Substitutions in a nanobody against phosphatidylcholine transfer protein

The target is mammalian phosphatidylcholine transfer protein, which carries that lipid between membranes. The site combines a pocket of aromatic and polar side chains with a tryptophan-rich helix and neighbouring loops.

Target sequence: MELAAGGFSEEQFWEACAELQQPALAGADWQLLVETSGISIYRLLDKKTGLYEYKVFGVLEDCSPTLLADVYMDSDYRKQWDQYVKELYEQECNGETVVYWEVKYPFPMSNRDYVYLRQRRDLDMEGRKIHVILARSTSMPQLGERSGVIRVKQYKQSLAIESDGKKGSKVFMYYFDNPGGQIPSWLINWAAKNGVPNFLKDMARACQNYLKKT

Starting nanobody: QVQLQESGGGLVQPGGSLRLSCAASGFTFSDYLMSWVRQAPGEGREWVSYIDDNGKTTYYADSVKGRFTIARDNVKNTLYLLMDSLKSDDTAVYYCARIKAIFTDGAALVFFDVWGQGTQVTVSS

Backbone model:
Amino acid sequence: MELAAGGFSEEQFWEACAELQQPALAGADWQLLVETSGISIYRLLDKKTGLYEYKVFGVLEDCSPTLLADVYMDSDYRKQWDQYVKELYEQECNGETVVYWEVKYPFPMSNRDYVYLRQRRDLDMEGRKIHVILARSTSMPQLGERSGVIRVKQYKQSLAIESDGKKGSKVFMYYFDNPGGQIPSWLINWAAKNGVPNFLKDMARACQNYLKKT
Amino acid sequence: QVQLQESGGGLVQPGGSLRLSCAASGFTFSDYLMSWVRQAPGEGREWVSYIDDNGKTTYYADSVKGRFTIARDNVKNTLYLLMDSLKSDDTAVYYCARIKAIFTDGAALVFFDVWGQGTQVTVSS
């Protein structure tokens, strides 16, 4: 097993930022799944796996960009408001943050765990303050697989956040997740349709409660 | 008050047919994906079939494909499993289950959050 390989390129951060202004939906067969309540979700078939990549565009009206980014990055606080976290902690390795994350599943399903690199950059693009968080699966020998927990080996996420021009945040999120086991794609699509808006609402609520913790 | 109640199980000869029903109450049935799951004696639970919220998309375990048909009636809040060409291997308690989805930071997951009490199907000559 290899140690965590390199971080993220400058291009990857720029690509995430660009999605906030001009969504990169042309040139591929991105399909709209949801467009409601200021949230849009698109999917693209990954022919190698038969699974889908997802892009989410939304607005969180009462959470400032800096607050949202800080809350998203605060792993200890995440454990307080995200009921599906069994374990979540970070380690520094060669100047990079490695995250261990175990997700609870109700009986009789097995829990999943994740080992991934995560990096935040706060960019100033001609007066626009943009927070970008990138994540991707990595291998780390000291965080080996455990009996009864399915290790997710293909996980990638991007998050870009900027002001909505008011009190809130304009958000772009990309994700790909291969959770193991055979789960039909239409079931995963339904999970995205129903789960993503709820997660964004939970994040917004967590932001409000975070301000009260000082 | 969320409840799933199965019925229609029984004793049947190999090659026979049964129709299982699952009455749903206490929630908006048409908003949910539904599933049948079975448990043979001394074994773990085995997924059988999924159906989407409008009834147009279905998915089956290989062991039952071509013999079982899942259906739903969103007016009557009822889930069905039509079982044809039954085999002794199909002997099990059959459960109706409601599918729950979660999304947390890029993990989009599905599992069963509400179960019925089950109905016994016995295939015996």

All structures and binding effects here come from computation, not experiment. Numbering runs sequentially along each chain, with no antibody scheme.

At the start, the nanobody's CDR3 loop reaches into the pocket, while CDR1 and CDR2 gather around target Trp186. Each step modifies the parent, the best design so far, and its substitutions carry forward only if it comes out ahead.

We begin with leucine 33 to alanine in CDR1, where the leucine rests against target Trp186 and Trp190. The variant comes out behind in the prediction. Ala33 keeps only Trp190, and binder Asp52 and Thr57 also leave Trp186. New contacts from binder Trp47 and Tyr50 apparently fail to compensate.

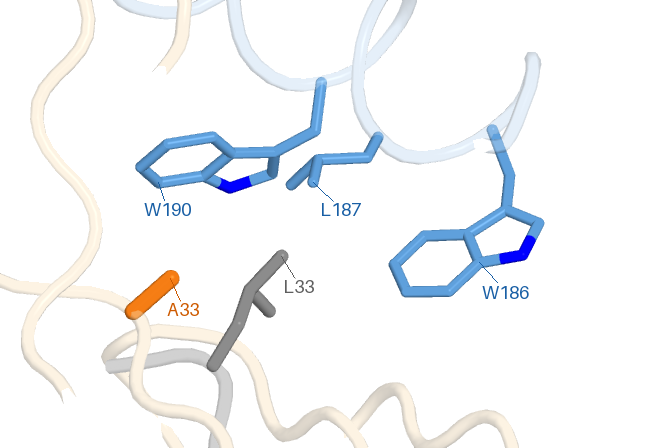
Leucine 33 (gray) to alanine (orange), with target Trp186, Leu187 and Trp190 in blue. Here and below, any dashes link polar atoms that lie close in one sampled model; the text follows the consensus of the predictions, so the two can differ.

Next is leucine 109 to tyrosine, at a CDR3 position touching target Val103 and Tyr105. The prediction puts it level with the parent. The tyrosine keeps Tyr105 and hydrogen-bonds to the backbone of target Lys104, a gain perhaps cancelled by lost packing at Val103 and around Trp186.

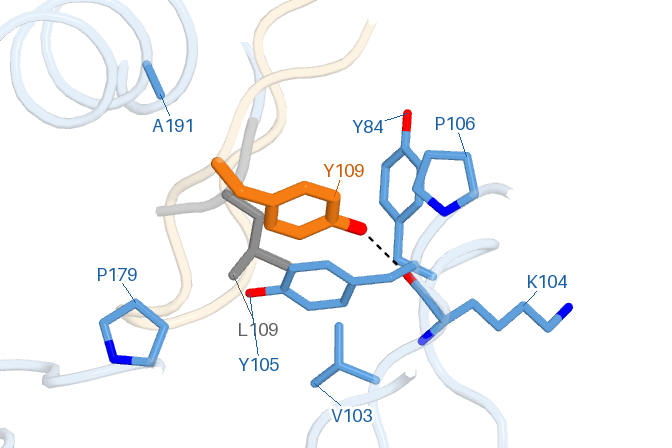
Leucine 109 to tyrosine, near target Val103, Lys104 and Tyr105.

The following step pairs isoleucine 51 to valine in CDR2 with threonine 104 to isoleucine in CDR3. Ile51 only grazes target Trp186, whereas Thr104 hydrogen-bonds to target Arg78 and Asp82 and leans on Trp101. The pair comes out far behind in the prediction and cannot be placed reliably. Losing a hydroxyl beside two charges is the likelier cause, though this step cannot separate the substitutions.

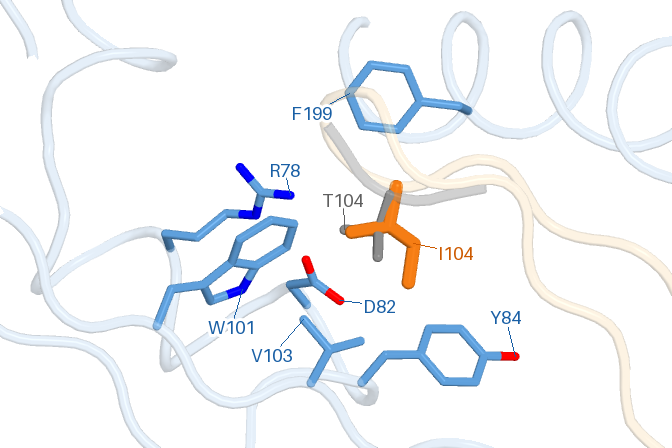
Threonine 104 to isoleucine, near target Arg78, Asp82 and Trp101.

Aspartate 53 to leucine alters a CDR2 residue with no consistent target partner. The predicted result is essentially unchanged. The leucine just brushes target Trp190, probably burying too little surface to matter, and binder Gly106 loses its backbone hydrogen bond to target Gln157.

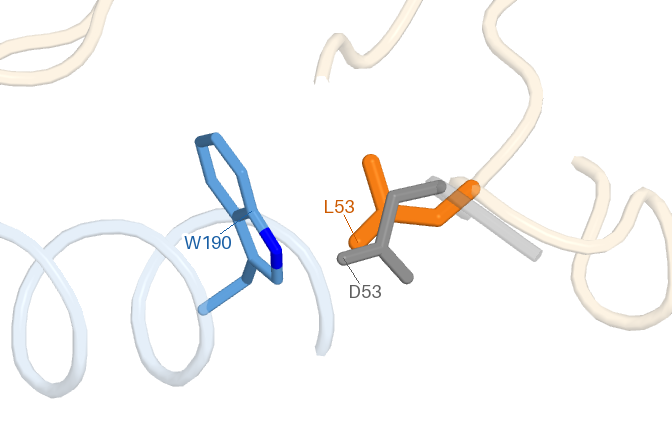
Aspartate 53 to leucine, beside target Trp190.

In CDR1, aspartate 31 to isoleucine replaces a residue that skims target Trp190. Variant and parent roughly tie in the prediction. The isoleucine finds no lasting contact, suggesting a peripheral position, and the bond from binder Gly106 to target Gln157 again disappears.

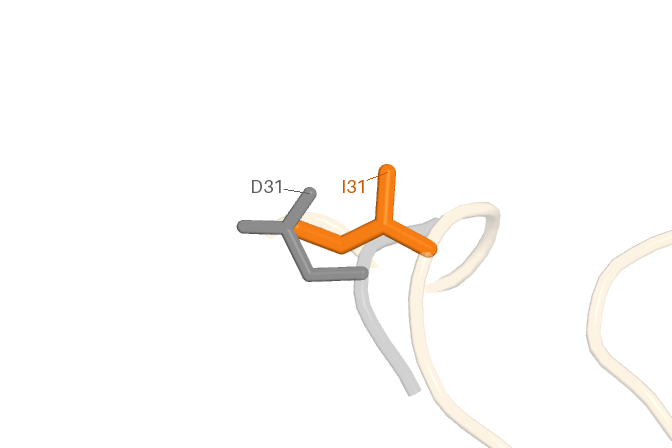
Aspartate 31 to isoleucine, with no target residue near enough to draw.

Phenylalanine 103 to leucine changes the CDR3 ring lodged among target Met173, Tyr175, Gly195, Val196 and Phe199. In the prediction this falls far behind, leaving no dependable model of the complex. Leucine is hydrophobic too, but is presumably too small to fill that space.

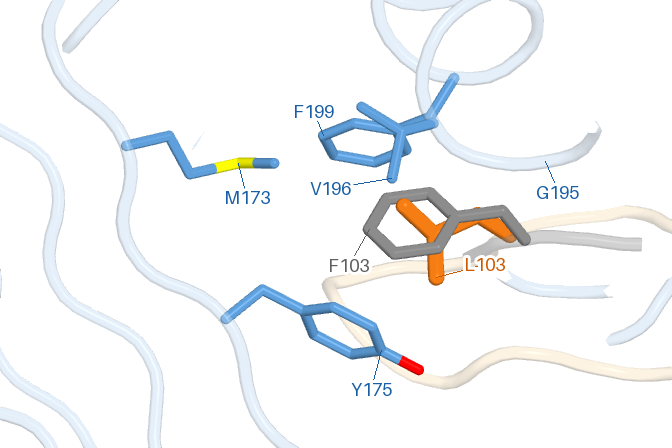
Phenylalanine 103 to leucine, among target Met173, Tyr175, Val196 and Phe199.

Isoleucine 99 to methionine and alanine 107 to leucine come together in CDR3, where the old residues touch target Leu187 and Trp101, respectively. The combination comes out behind in the prediction. Its placement is uncertain, so contacts offer no explanation. The leucine may crowd the pocket, but either substitution could be responsible.

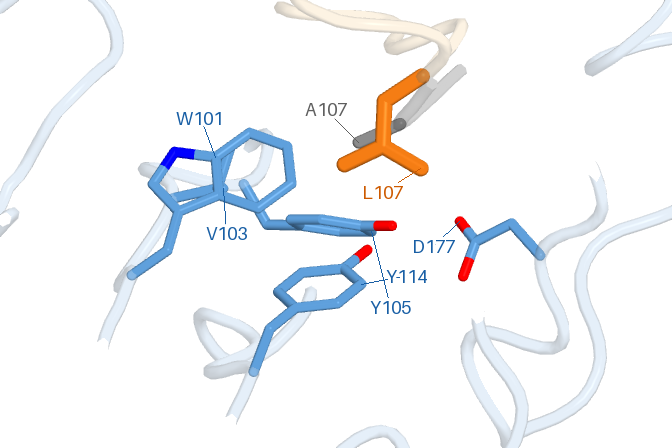
Alanine 107 to leucine, near target Trp101, Val103 and Tyr114.

Tyrosine 50 to histidine swaps a CDR2 ring lying against target Pro184, Trp186 and Leu187. The prediction hardly moves. Histidine retains only Trp186, which suggests that the other contacts are dispensable here.

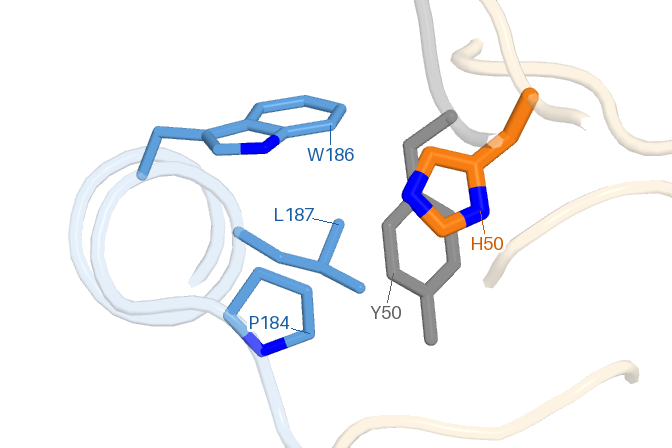
Tyrosine 50 to histidine, beside target Pro184, Trp186 and Leu187.

Threonine 104 to leucine, made alone, revisits the residue that bonds to target Arg78 and Asp82. It comes out far behind in the prediction, with no trustworthy pose. Together with the isoleucine variant, this suggests that a purely hydrocarbon side chain suits these charged neighbours poorly.

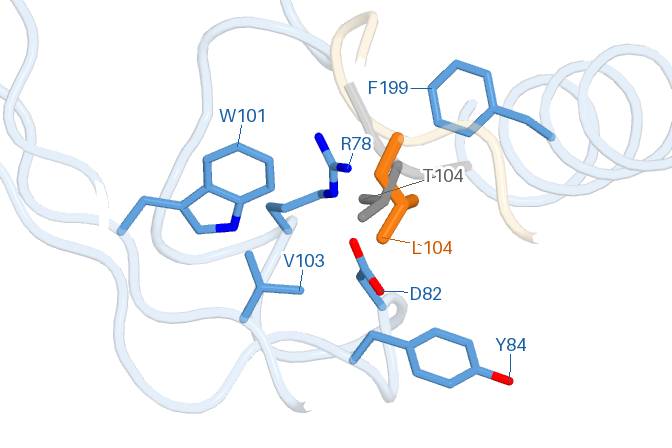
Threonine 104 to leucine, near target Arg78, Asp82 and Trp101.

Threonine 57 to asparagine changes a CDR2 contact with target Trp186. This step comes out far ahead in the prediction and becomes the parent. Asn57 still lies against Trp186, but its surroundings shift. Binder Tyr59 leaves that ring and hydrogen-bonds to the backbone of target Gln182, while framework Val37 and Trp47 meet target Phe107 and Pro108. Binder Tyr50 and Ile99 lose target Pro184 and Leu187, respectively. The gain probably reflects this reseating, since the asparagine's own contact does not explain it.

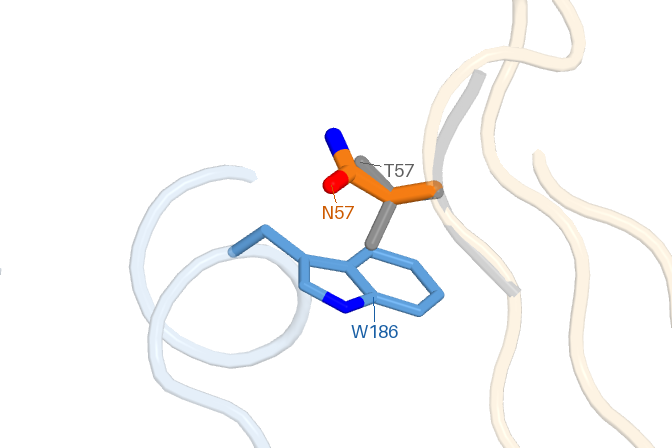
Threonine 57 to asparagine beside target Trp186, with the earlier binder superposed on the new pose.

Isoleucine 102 to valine trims a CDR3 side chain resting on target Tyr84. The prediction shows no real difference. Valine reaches the same ring, so the extra carbon seems unnecessary.

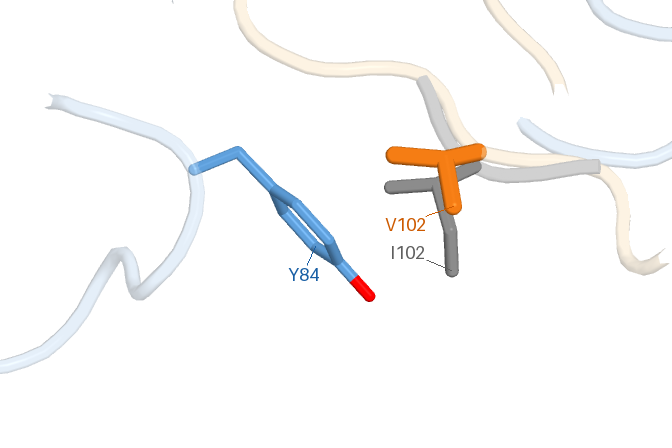
Isoleucine 102 to valine, beside target Tyr84.

Leucine 33 to arginine returns to the CDR1 contact with target Trp186 and Trp190. The prediction leaves it far behind the parent. Arginine keeps only Trp190, binder Asp52 and Asn57 lose Trp186, and binder Tyr59 returns to that ring, giving up its bond to target Gln182. As with alanine, the replacement seems to lack leucine's hydrophobic fit against both tryptophans.

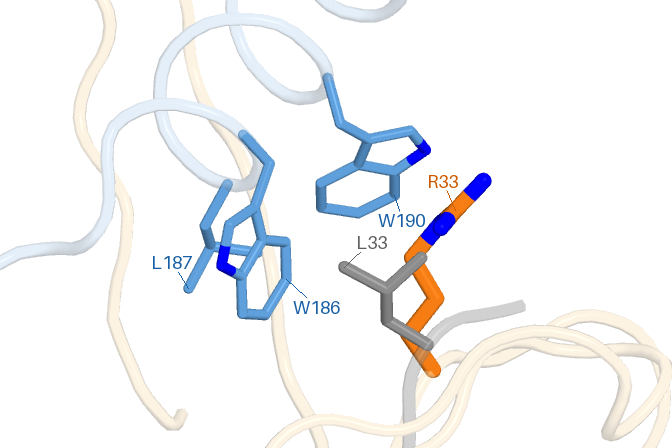
Leucine 33 to arginine, near target Trp186, Leu187 and Trp190.

Phenylalanine 103 to tryptophan enlarges a ring that, in this parent, touches target Tyr175, Gly195, Val196 and Phe199. It comes out ahead in the prediction and is carried forward with Asn57. The indole keeps those partners, adds target Met173 and Ala192, and hydrogen-bonds to Tyr175. Fuller occupation of the pocket would explain both this result and the opposite one with leucine.

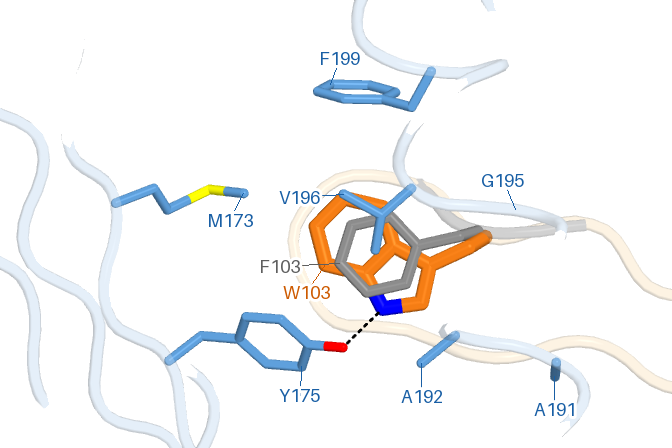
Phenylalanine 103 to tryptophan, among target Met173, Tyr175, Ala192 and Phe199.

Glycine 106 to arginine is then combined with alanine 107 to leucine. The glycine lightly touches target Tyr155, Tyr175 and Asp177, and the alanine sits against Trp101 and Tyr114. Together they come out far behind in the prediction. Arg106 lies among the pocket's aromatics and hydrogen-bonds to target Tyr116, Tyr155 and Tyr175, but Leu107 moves to target Tyr105 and binder Trp103 loses target Met173. Crowding or an unpaired buried charge may outweigh the new contacts, though neither substitution is tested alone.

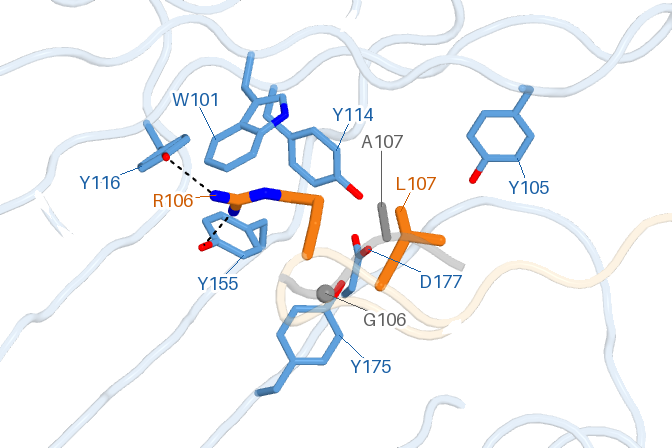
Glycine 106 to arginine and alanine 107 to leucine, among target Trp101, Tyr105, Tyr116 and Tyr155.

Another step joins threonine 104 to arginine with leucine 109 to isoleucine. The threonine bonds to target Arg78 and Asp82 and now touches Phe199, while the leucine contacts target Tyr84, Val103 and Tyr105. The pair comes out ahead in the prediction, and both are kept. Arg104 forms salt bridges with target Asp82 and Asp202 and lies against Trp101 and Phe199, although it approaches the like charge of Arg78. Ile109 keeps leucine's partners. The salt bridges are a plausible explanation, but the credit belongs to the pair.

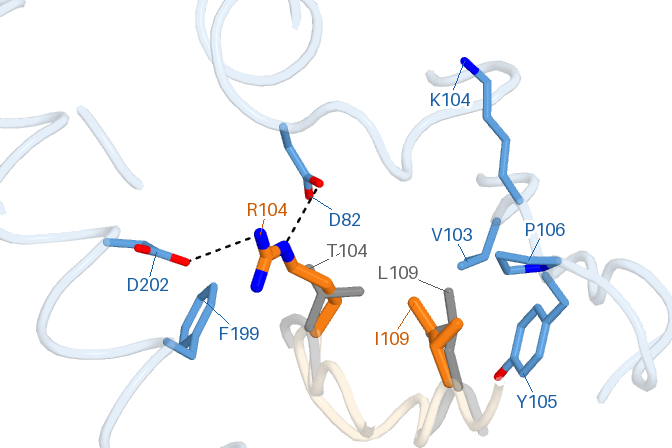
Threonine 104 to arginine and leucine 109 to isoleucine, near target Asp82, Tyr105, Phe199 and Asp202.

The best design carries Asn57, Trp103, Arg104 and Ile109. It comes out far ahead of the start in the prediction, with a confidently modelled interface.

Final nanobody: QVQLQESGGGLVQPGGSLRLSCAASGFTFSDYLMSWVRQAPGEGREWVSYIDDNGKNTYYADSVKGRFTIARDNVKNTLYLLMDSLKSDDTAVYYCARIKAIWRDGAAIVFFDVWGQGTQVTVSS

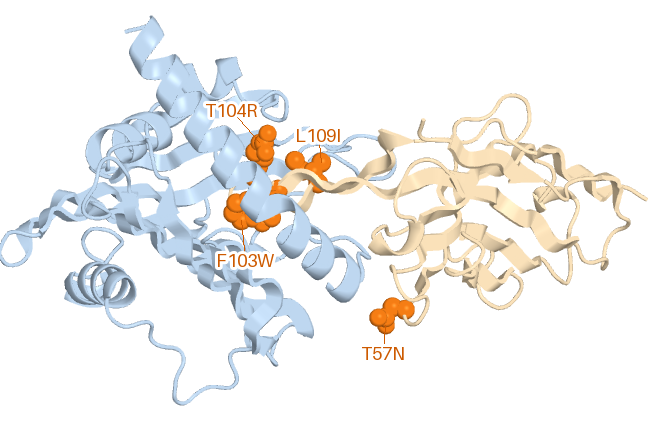
The whole final complex, with the target pale blue, the binder pale orange and the substituted side chains as orange spheres.

For this target, the predictions favor a CDR3 that matches both the oily and the charged parts of the pocket. That means a large aromatic at binder position 103, preferably tryptophan, and a polar partner for target Asp82 at 104, with arginine doing best alongside Ile109. Binder Asp105, never varied, pairs with target Arg78 and hydrogen-bonds to Tyr72 and Gln157. Against the helix, the predictions favor leucine at binder position 33 and asparagine at 57, in a pose that brings the framework onto target Phe107 and Pro108.

Binder positions 31, 50, 53, 102 and 109 tolerate the replacements tried. The predictions argue against shrinking 103, putting a hydrocarbon side chain at 104, or placing alanine or arginine at 33. They also disfavor added bulk around 106 and 107, though that evidence comes only from paired substitutions.